# Changes to a minibinder against a winged helix-turn-helix regulator

The target is a winged helix-turn-helix transcriptional regulator from Bacillales.

Target sequence: MDWGDLVEYHKALSDKTRLRILALLKVEDLCVCELVEILQISQPAVSQHMRKLKNAKLVKERRSGQWVFYSLDGSMYPFFEKVLQSLPSASEEIKQLKASGLKVLCD

Starting binder: SNSSDEQFKKALIMIAEQLYEHLKPMLEEEKKQGKDDDETEKILEVLKELINKILKSVYNDGDDDDDDDDDDDDDDDDDDDG

In silico complex, binder last:
């Protein structure tokens, strides 16, 4: 792990919205439309946050049908686990998304 | 103003601590080897920018005005308008 990796890691983590995204992904893999619904920001803004997180290797994506889902990664950073443990629980936000019937509405 | 926001502030502080702990020995090693001052300066500038961004995120919520926005704890003193 080199200097550039550490810089990208810290740049990606230096934003409250990206930390909130990570707290959500601790609970469940999510697609962009679900993140838009929970975070209440525009889809281009969510996509840019996800690109920054993916470029830092903190999240990974997988395709399921025509949708892209994001999940936690960060396996290359042993110190990332301590950051994850410090994030507030997003379990209630995910539970409310499911109760409203919006989870997996990404067609 | 709520407990979730406070927890995100603590996470940002922990990230700043990690940044310091990772970068401090790297900067000391660069200086010890007599490396190009230009590269050291670029590293210091990146560190300053990241630290300022983290600190602004952590402490920004009371920075705009004089008025404290944590109203849970500071209800008005009551007036002694006598």
């Amino acid at each position: 792990m080199d200097w550039g990796d550490l810089v990208e890691y810290h740049k990606a983590l230096s934003d409250k919205t990206r930390l909130r995204i990570l707290a959500l992904l601790k609970v469940e893999d999510l697609c962009v439309c679900e993140l838009v619904e929970i975070l209440q920001i525009s889809q281009p803004a969510v996509s840019q946050h996800m690109r920054k997180l993916k470029n830092a290797k903190l999240v990974k994506e997988r395709r399921s049908g025509q949708w892209v889902f994001y999940s936690l990664d960060g396996s290359m950073y042993p110190f990332f686990e301590k950051v994850l443990q410090s994030l507030p629980s997003a379990s209630e936000e995910i539970k409310q998304l499911k109760a409203s019937g919006l989870k997996v509405l990404c067609d | 103003s709520n407990s979730s926001d406070e927890q995100f502030k603590k996470a940002l502080i922990m990230i700043a601590e990690q940044l310091y702990e990772h970068l401090k020995p790297m900067l000391e090693e660069e200086k010890k080897q007599g490396k190009d001052d230009d590269e050291t300066e670029k590293i210091l500038e990146v560190l300053k920018e990241l630290i300022n961004k983290i600190l602004k995120s952590v402490y920004n919520d009371g920075d705009d005005d004089d008025d404290d926005d944590d109203d849970d704890d500071d209800d008005d003193d009551d007036d002694d308008d006598g």

All structures and outcomes are computed rather than measured, with each effect drawn from comparing predicted interfaces.

## Q7Y and I43M

Binder Gln7, in helix 1, rests on target Pro88, and binder Ile43, in helix 2, on target Trp3. In this model, the changes appear to leave binding much as it was, so the starting design remains the running best. Both replacements keep the same partners, suggesting some tolerance at these positions.

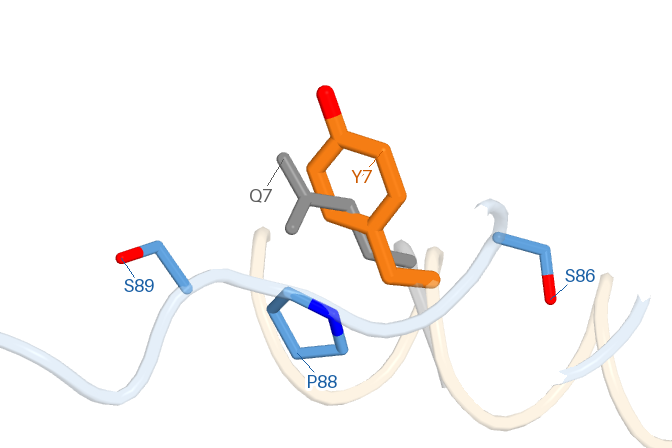
Q7Y, with the old side chain gray, the new one orange, and target Ser86, Pro88 and Ser89 blue. Here and below, any dashes link polar atoms that lie close in one sampled model; the description keeps to bonds found in a majority of the models.

## D5N and A11G

In helix 1, binder Asp5 forms a salt bridge with target Lys16, while binder Ala11 grazes target Leu19, Ser86 and Leu87. The candidate's predicted binding is diminished. It cannot be placed confidently on the target; the lost charge or glycine's tendency to loosen helices could be responsible.

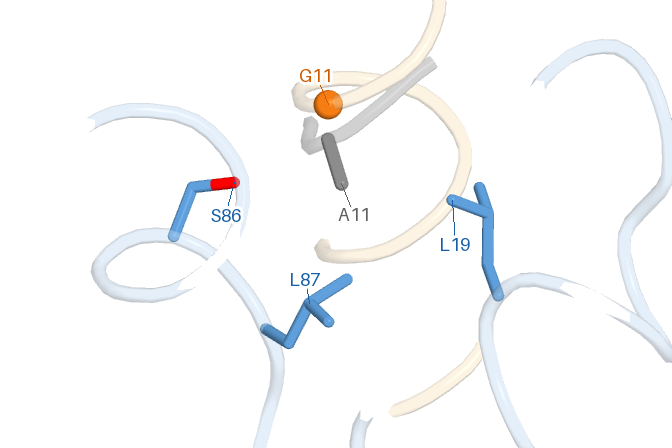
A11G beside target Leu19, Ser86 and Leu87.

## E39R

Binder Glu39, in helix 2, has no lasting contact with the target. With E39R in place, the binder is expected to bind about the same. Arginine finds no partner either, which probably explains why reversing the charge matters little.

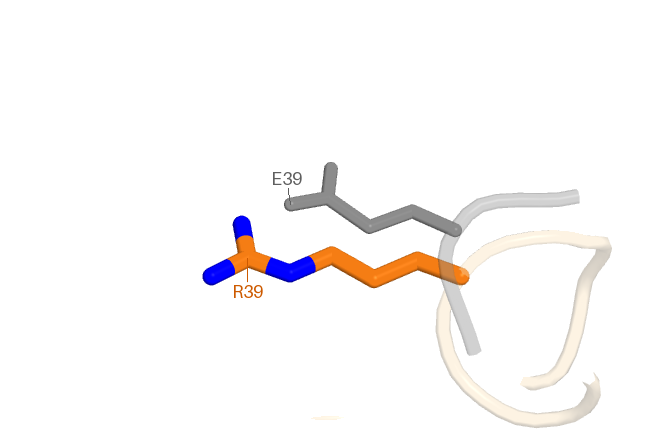
E39R, with no target residue near enough to show.

## Q18T and I43V

Binder Gln18, in helix 1, hydrogen-bonds to the target's Tyr9 and Phe79 backbone; binder Ile43 lies against target Trp3. The predicted effect on binding is a decrease. No reliable arrangement emerges, but either shorter side chain may fail to reach its partners.

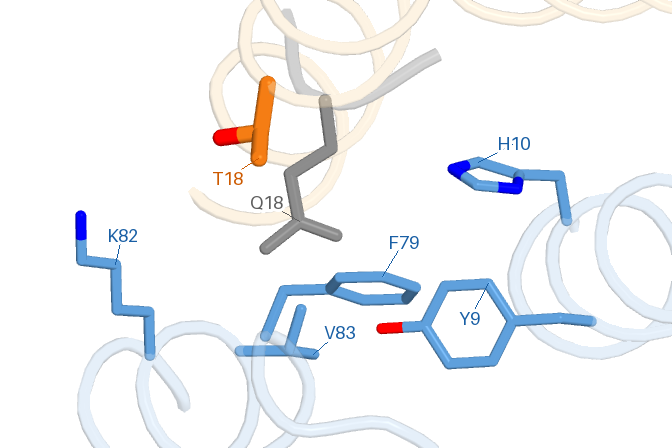
Q18T among target Tyr9, His10, Phe79, Lys82 and Val83.

## F8I and M14Q

In helix 1, binder Phe8 nestles among target Lys16, Leu19, Arg20, Leu87 and Pro88, and binder Met14 meets target Lys82 and Ser86. In the model, this candidate appears to bind neither better nor worse.

Isoleucine keeps target Lys16, Leu19 and Pro88, glutamine keeps target Lys82, and binder Asp69 gains a salt bridge to target Lys52. The aromatic ring seems dispensable, although the new bridge could mask a cost.

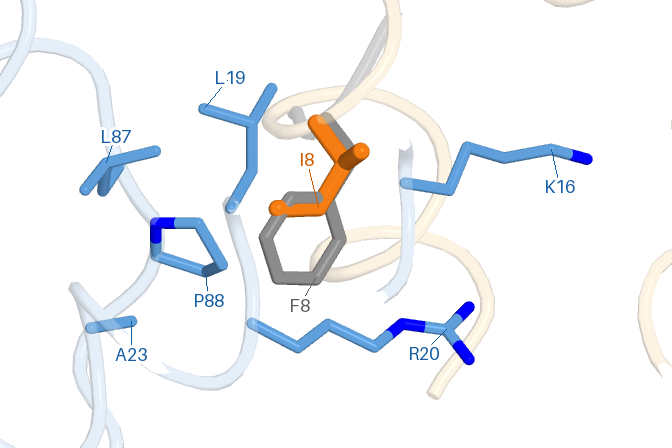
F8I with target Lys16, Leu19, Arg20, Leu87 and Pro88.

## L50W and I54N

In helix 2, binder Leu50 contacts target His10, and binder Ile54 contacts target Ser14. Modelled binding is weakened in this candidate. Its placement is uncertain: tryptophan may be too bulky, or asparagine may give up useful nonpolar surface.

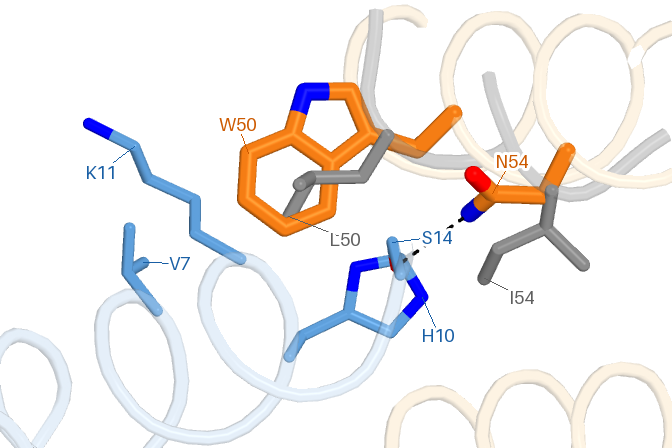
L50W and I54N near target Val7, His10, Lys11 and Ser14.

## L27Q and S57I

Neither binder Leu27, in helix 1, nor binder Ser57, in helix 2, touches the target consistently. With both changes in place, the binder is predicted to bind better and becomes the running best.

The new isoleucine only brushes target Ser14. Elsewhere, hydrogen bonds appear from binder His22 to target His10 and from binder Lys53 to the target's Ser14 backbone, while binder Leu23 leaves target Trp3. The benefit may come from a shift in seating, and neither change can be credited alone.

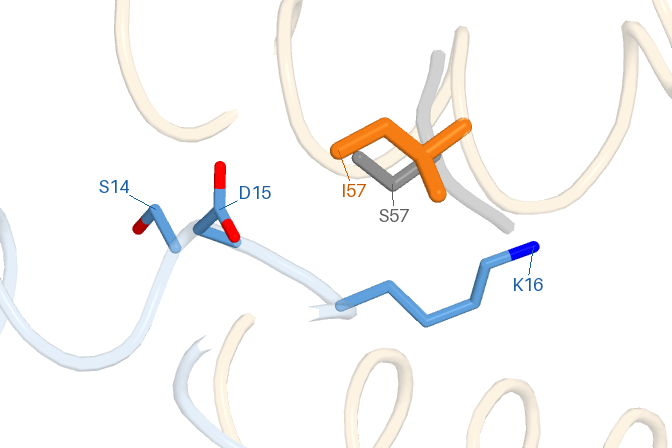
S57I beside target Ser14, Asp15 and Lys16.

## D5Q and H22S

Binder Asp5 pairs with target Lys16. Binder His22, in helix 1, lies against target Leu6 and Phe79 and hydrogen-bonds to target His10. The computed effect is a large decrease in binding. The candidate has no dependable placement. Glutamine lacks the charge and serine the ring, so either loss could matter.

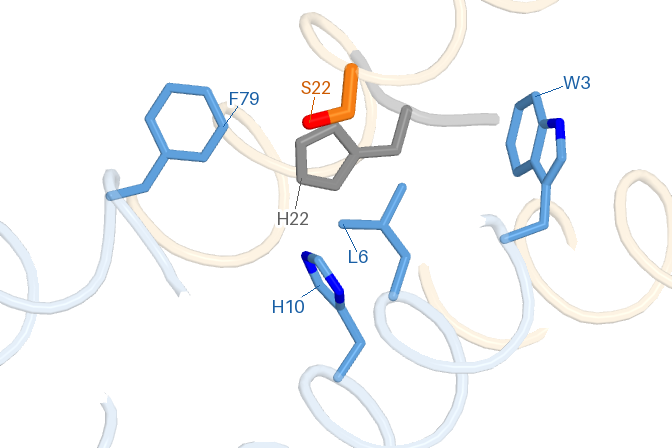
H22S among target Trp3, Leu6, His10 and Phe79.

## P25M

Binder Pro25 sits in helix 1 without a regular target partner. In this model, P25M appears to leave the binder far better at binding, and it joins the running best.

Methionine itself only skims target Leu6. However, binder Gln18, Met26 and Glu29 gain packing against target Tyr9, Leu6 and Trp3 respectively, while binder His22 leaves target Leu6. Proline interrupts helical hydrogen bonding, so replacing it probably lets this stretch settle against the target.

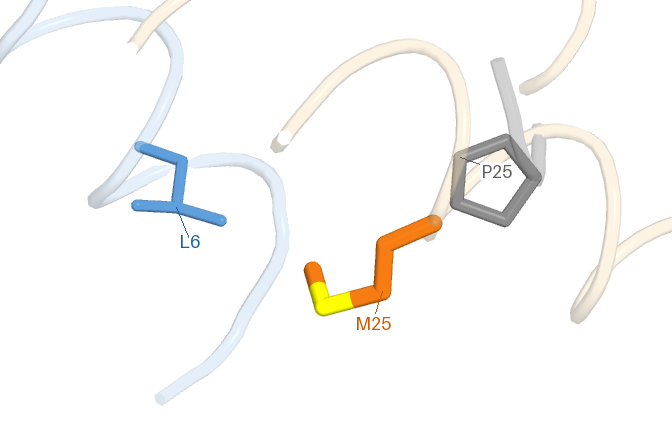
P25M beside target Leu6.

## E29P and L47M

Binder Glu29, late in helix 1, rests on and hydrogen-bonds to target Trp3; binder Leu47, in helix 2, touches target Val7. Predicted binding is preserved, and the running best stands.

Proline loses target Trp3, while methionine reaches both target Val7 and His10. These effects may cancel, or both may be small.

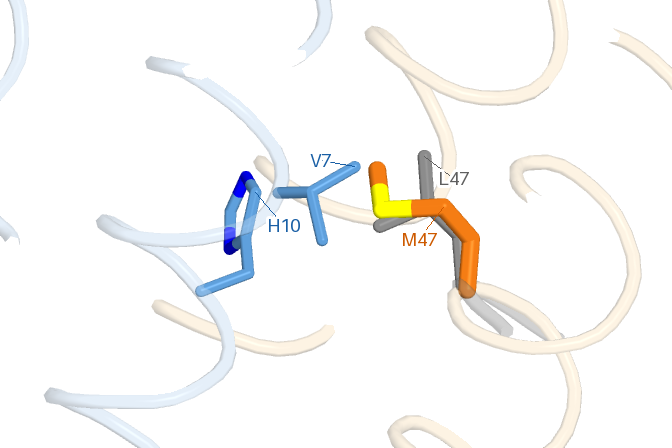
L47M beside target Val7 and His10.

## L47I and D70Q

Binder Leu47 meets target Val7, and binder Asp70, in a loop, forms a salt bridge with target Lys52. With these changes, the binder is expected to bind far worse.

Isoleucine scarcely reaches target Val7, and glutamine trades the bridge for a glancing contact with target Gln48. Branching near the backbone may fit position 47 poorly, but the lost charge could also contribute.

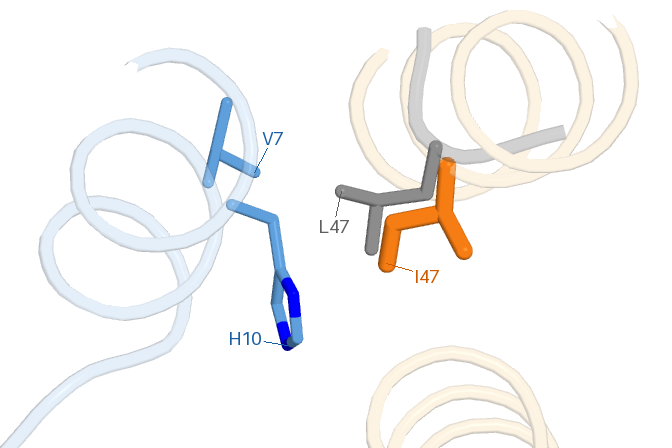
L47I beside target Val7 and His10.

## I54Y and D72E

Binder Ile54 rests on target Ser14, while binder Asp72, in a loop, has no stable partner. The prediction for this pair is a steep drop in binding.

Tyrosine contacts target Leu13 and Ser14 and hydrogen-bonds to both the side chain and backbone of target His10; glutamate stays unengaged. These added contacts do not explain the result.

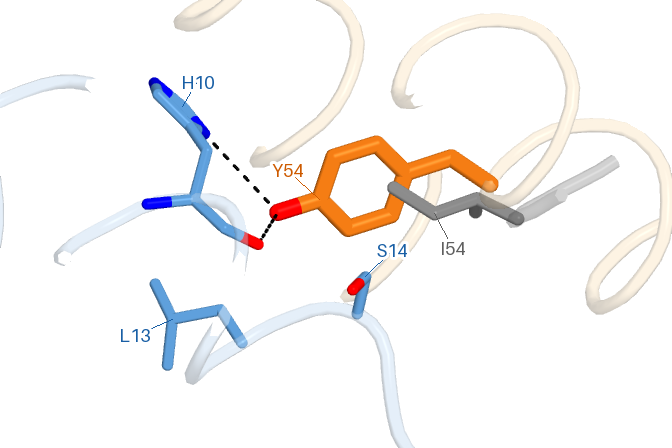
I54Y with target His10, Leu13 and Ser14.

## L50I

Binder Leu50 lies against target His10 and Lys11. As modelled, L50I appears to leave binding about the same, and it is not carried forward. Isoleucine keeps both partners, suggesting that a similarly sized aliphatic side chain suffices.

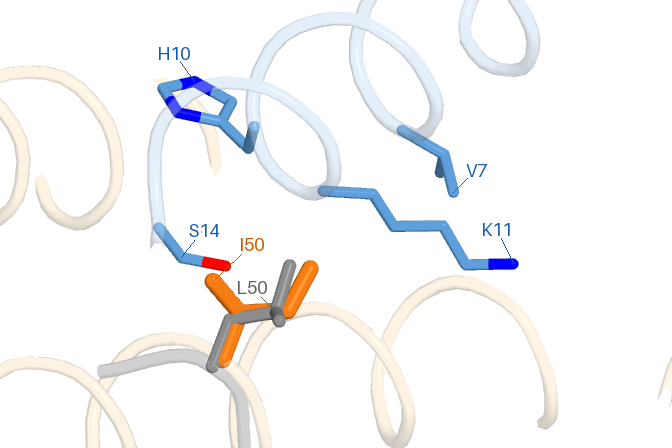
L50I among target Val7, His10, Lys11 and Ser14.

## Q18R and L44Y

Binder Gln18 both packs against and hydrogen-bonds to target Tyr9 and Phe79; binder Leu44, in helix 2, makes no persistent contact. The candidate's computed binding is reduced.

Arginine touches target His10 and Phe79 without those hydrogen bonds, and tyrosine finds no partner. Binder Ala11, Met26 and Glu29 also lose packing. The missing bonds are a likely cause, though Q18R is not tested alone.

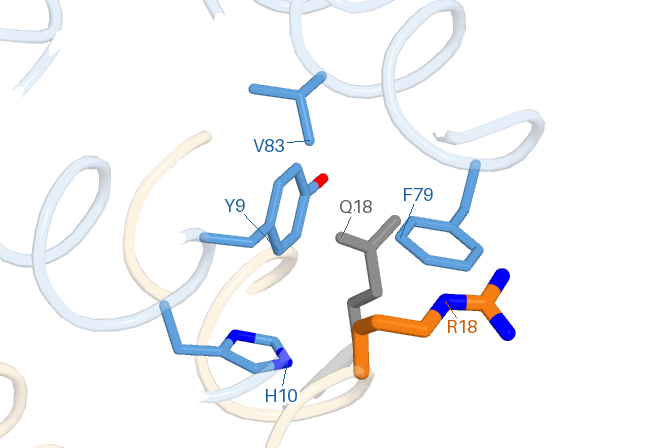
Q18R among target Tyr9, His10, Phe79 and Val83.

## F8K and E29R

Binder Phe8 covers target Lys16, Leu19, Arg20, Ala23, Leu87 and Pro88, and binder Glu29 engages target Trp3. With both replaced, the binder is predicted to bind far worse.

Lysine holds no steady contact, arginine only grazes target Trp3, and binder Asp5 loses its salt bridge. A positive charge probably suits neither the nonpolar patch facing position 8 nor its basic rim, although E29R may add to the loss.

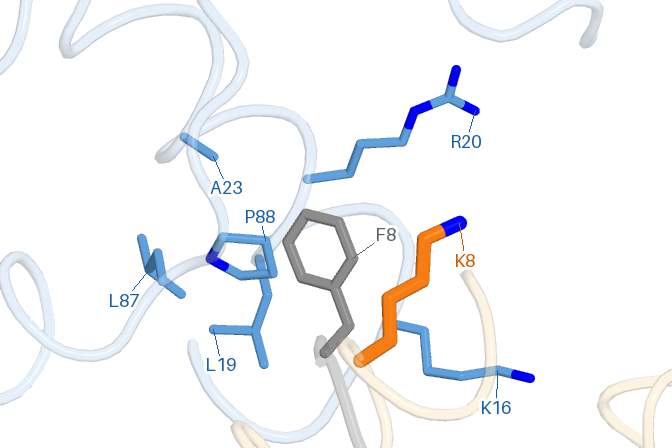
F8K with target Lys16, Leu19, Arg20, Ala23, Leu87 and Pro88.

## D72N

Binder Asp72 has no consistent target contact from its loop. The predicted change in binding is essentially none, and the running best stays. Asparagine is equally unengaged, so this charge seems unimportant.

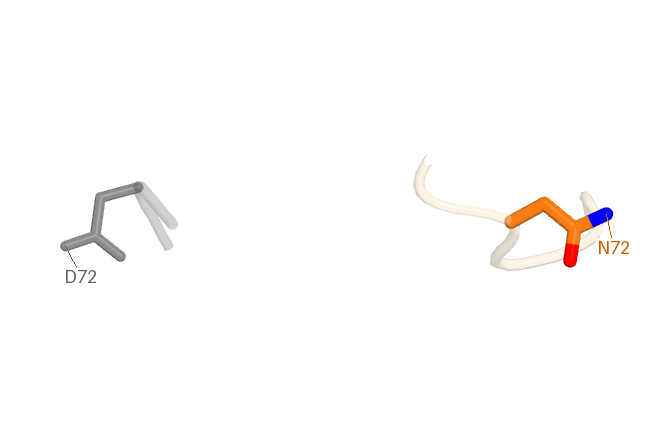
D72N, with the old binder overlaid on the new pose and no target residue near enough to show.

## S4L and F8L

Early in helix 1, binder Ser4 just reaches target Pro88, and binder Phe8 occupies the patch around target Leu19. In this model, the pair appears to improve binding, and the candidate becomes the running best.

Binder Leu4 settles against target Arg20 and Pro88. Binder Leu8 retains target Lys16, Leu19, Arg20 and Pro88, and binder Ile57 gains target Lys16. The leucines may cover this surface better together, including the carbon stems of its basic residues, but their separate effects are unknown.

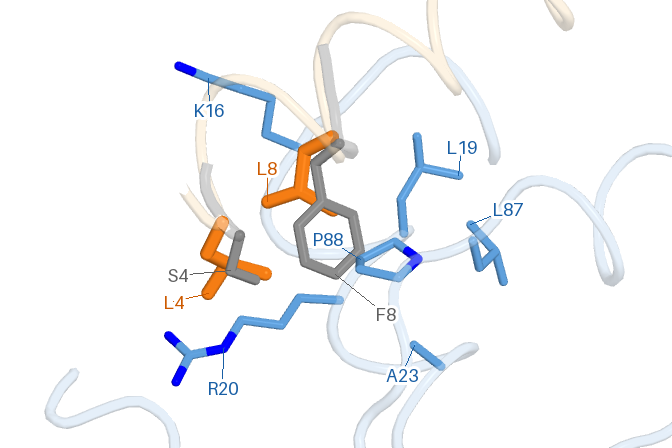
S4L and F8L with target Lys16, Leu19, Arg20 and Pro88.

## A11D and E29K

Binder Ala11 sits against target Ser86, and binder Glu29 against target Trp3. Predicted binding is greatly diminished. No trustworthy placement results; aspartate may be costly in alanine's snug site, though a contribution from lysine cannot be excluded.

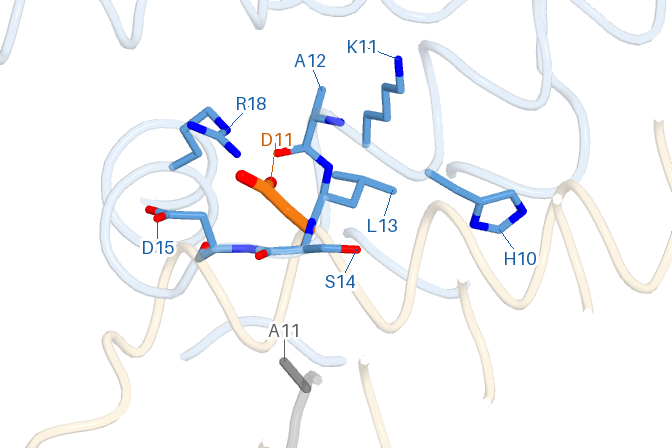
A11D, with the candidate overlaid on the earlier design's pose, near target His10, Lys11, Leu13, Ser14 and Asp15.

## A11I and T40W

Binder Ala11 touches target Ser86, and binder Thr40, in helix 2, touches target Trp3. With these changes in place, the binder is expected to bind far worse.

Isoleucine reaches target Leu19, Ser86 and Leu87, and tryptophan keeps target Trp3. However, binder Gln7, Ile15 and Met26 lose target Pro88, Val83 and Leu6 respectively. Extra bulk at either site may lever helix 1 away.

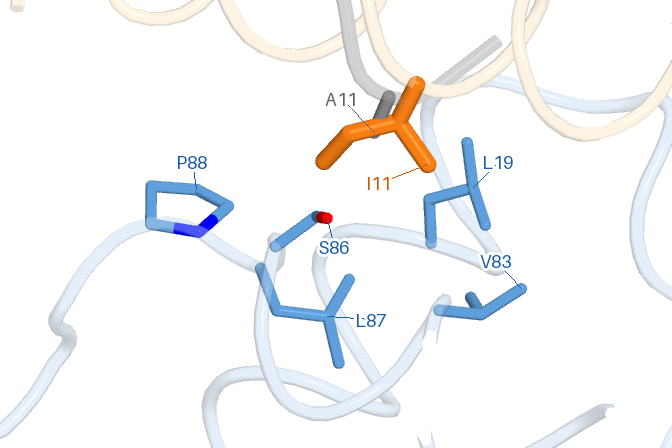
A11I among target Leu19, Val83, Ser86, Leu87 and Pro88.

## S4L, F8L, P25M, L27Q and S57I together

The best design overall carries these changes. Its modelled interface is confident, and it is predicted to bind far better than the start.

Final binder: SNSLDEQLKKALIMIAEQLYEHLKMMQEEEKKQGKDDDETEKILEVLKELINKILKIVYNDGDDDDDDDDDDDDDDDDDDDG

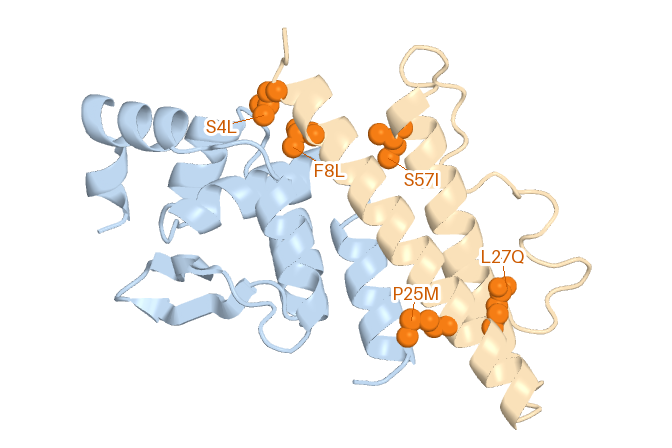
The final complex, with the target pale blue, the binder pale orange and the changed side chains as orange spheres.

## What this target wants from a binder

The predictions favor nonpolar side chains early in helix 1. Binder Leu4, Leu8, Leu12 and Ile15 cover the surface around target Leu19, Arg20 and Pro88, with a small alanine at binder position 11 and an acidic residue at position 5 facing target Lys16. Further along, they favor hydrogen bonds from binder Gln18 and His22 to target Tyr9, Phe79 and His10, methionine over proline at binder position 25, and binder Met26 against target Trp3 and Leu6.

On helix 2, they favor medium-sized nonpolar residues at positions 43, 47, 50, 54 and 57, running from target Trp3 to Lys16.

Candidates fare worse in prediction when they put charge at binder position 8, replace binder Asp5, Ala11, Gln18, His22 or Ile54, or carry L47I or L50W. Each of these warnings comes from paired changes, so the individual costs remain inferences.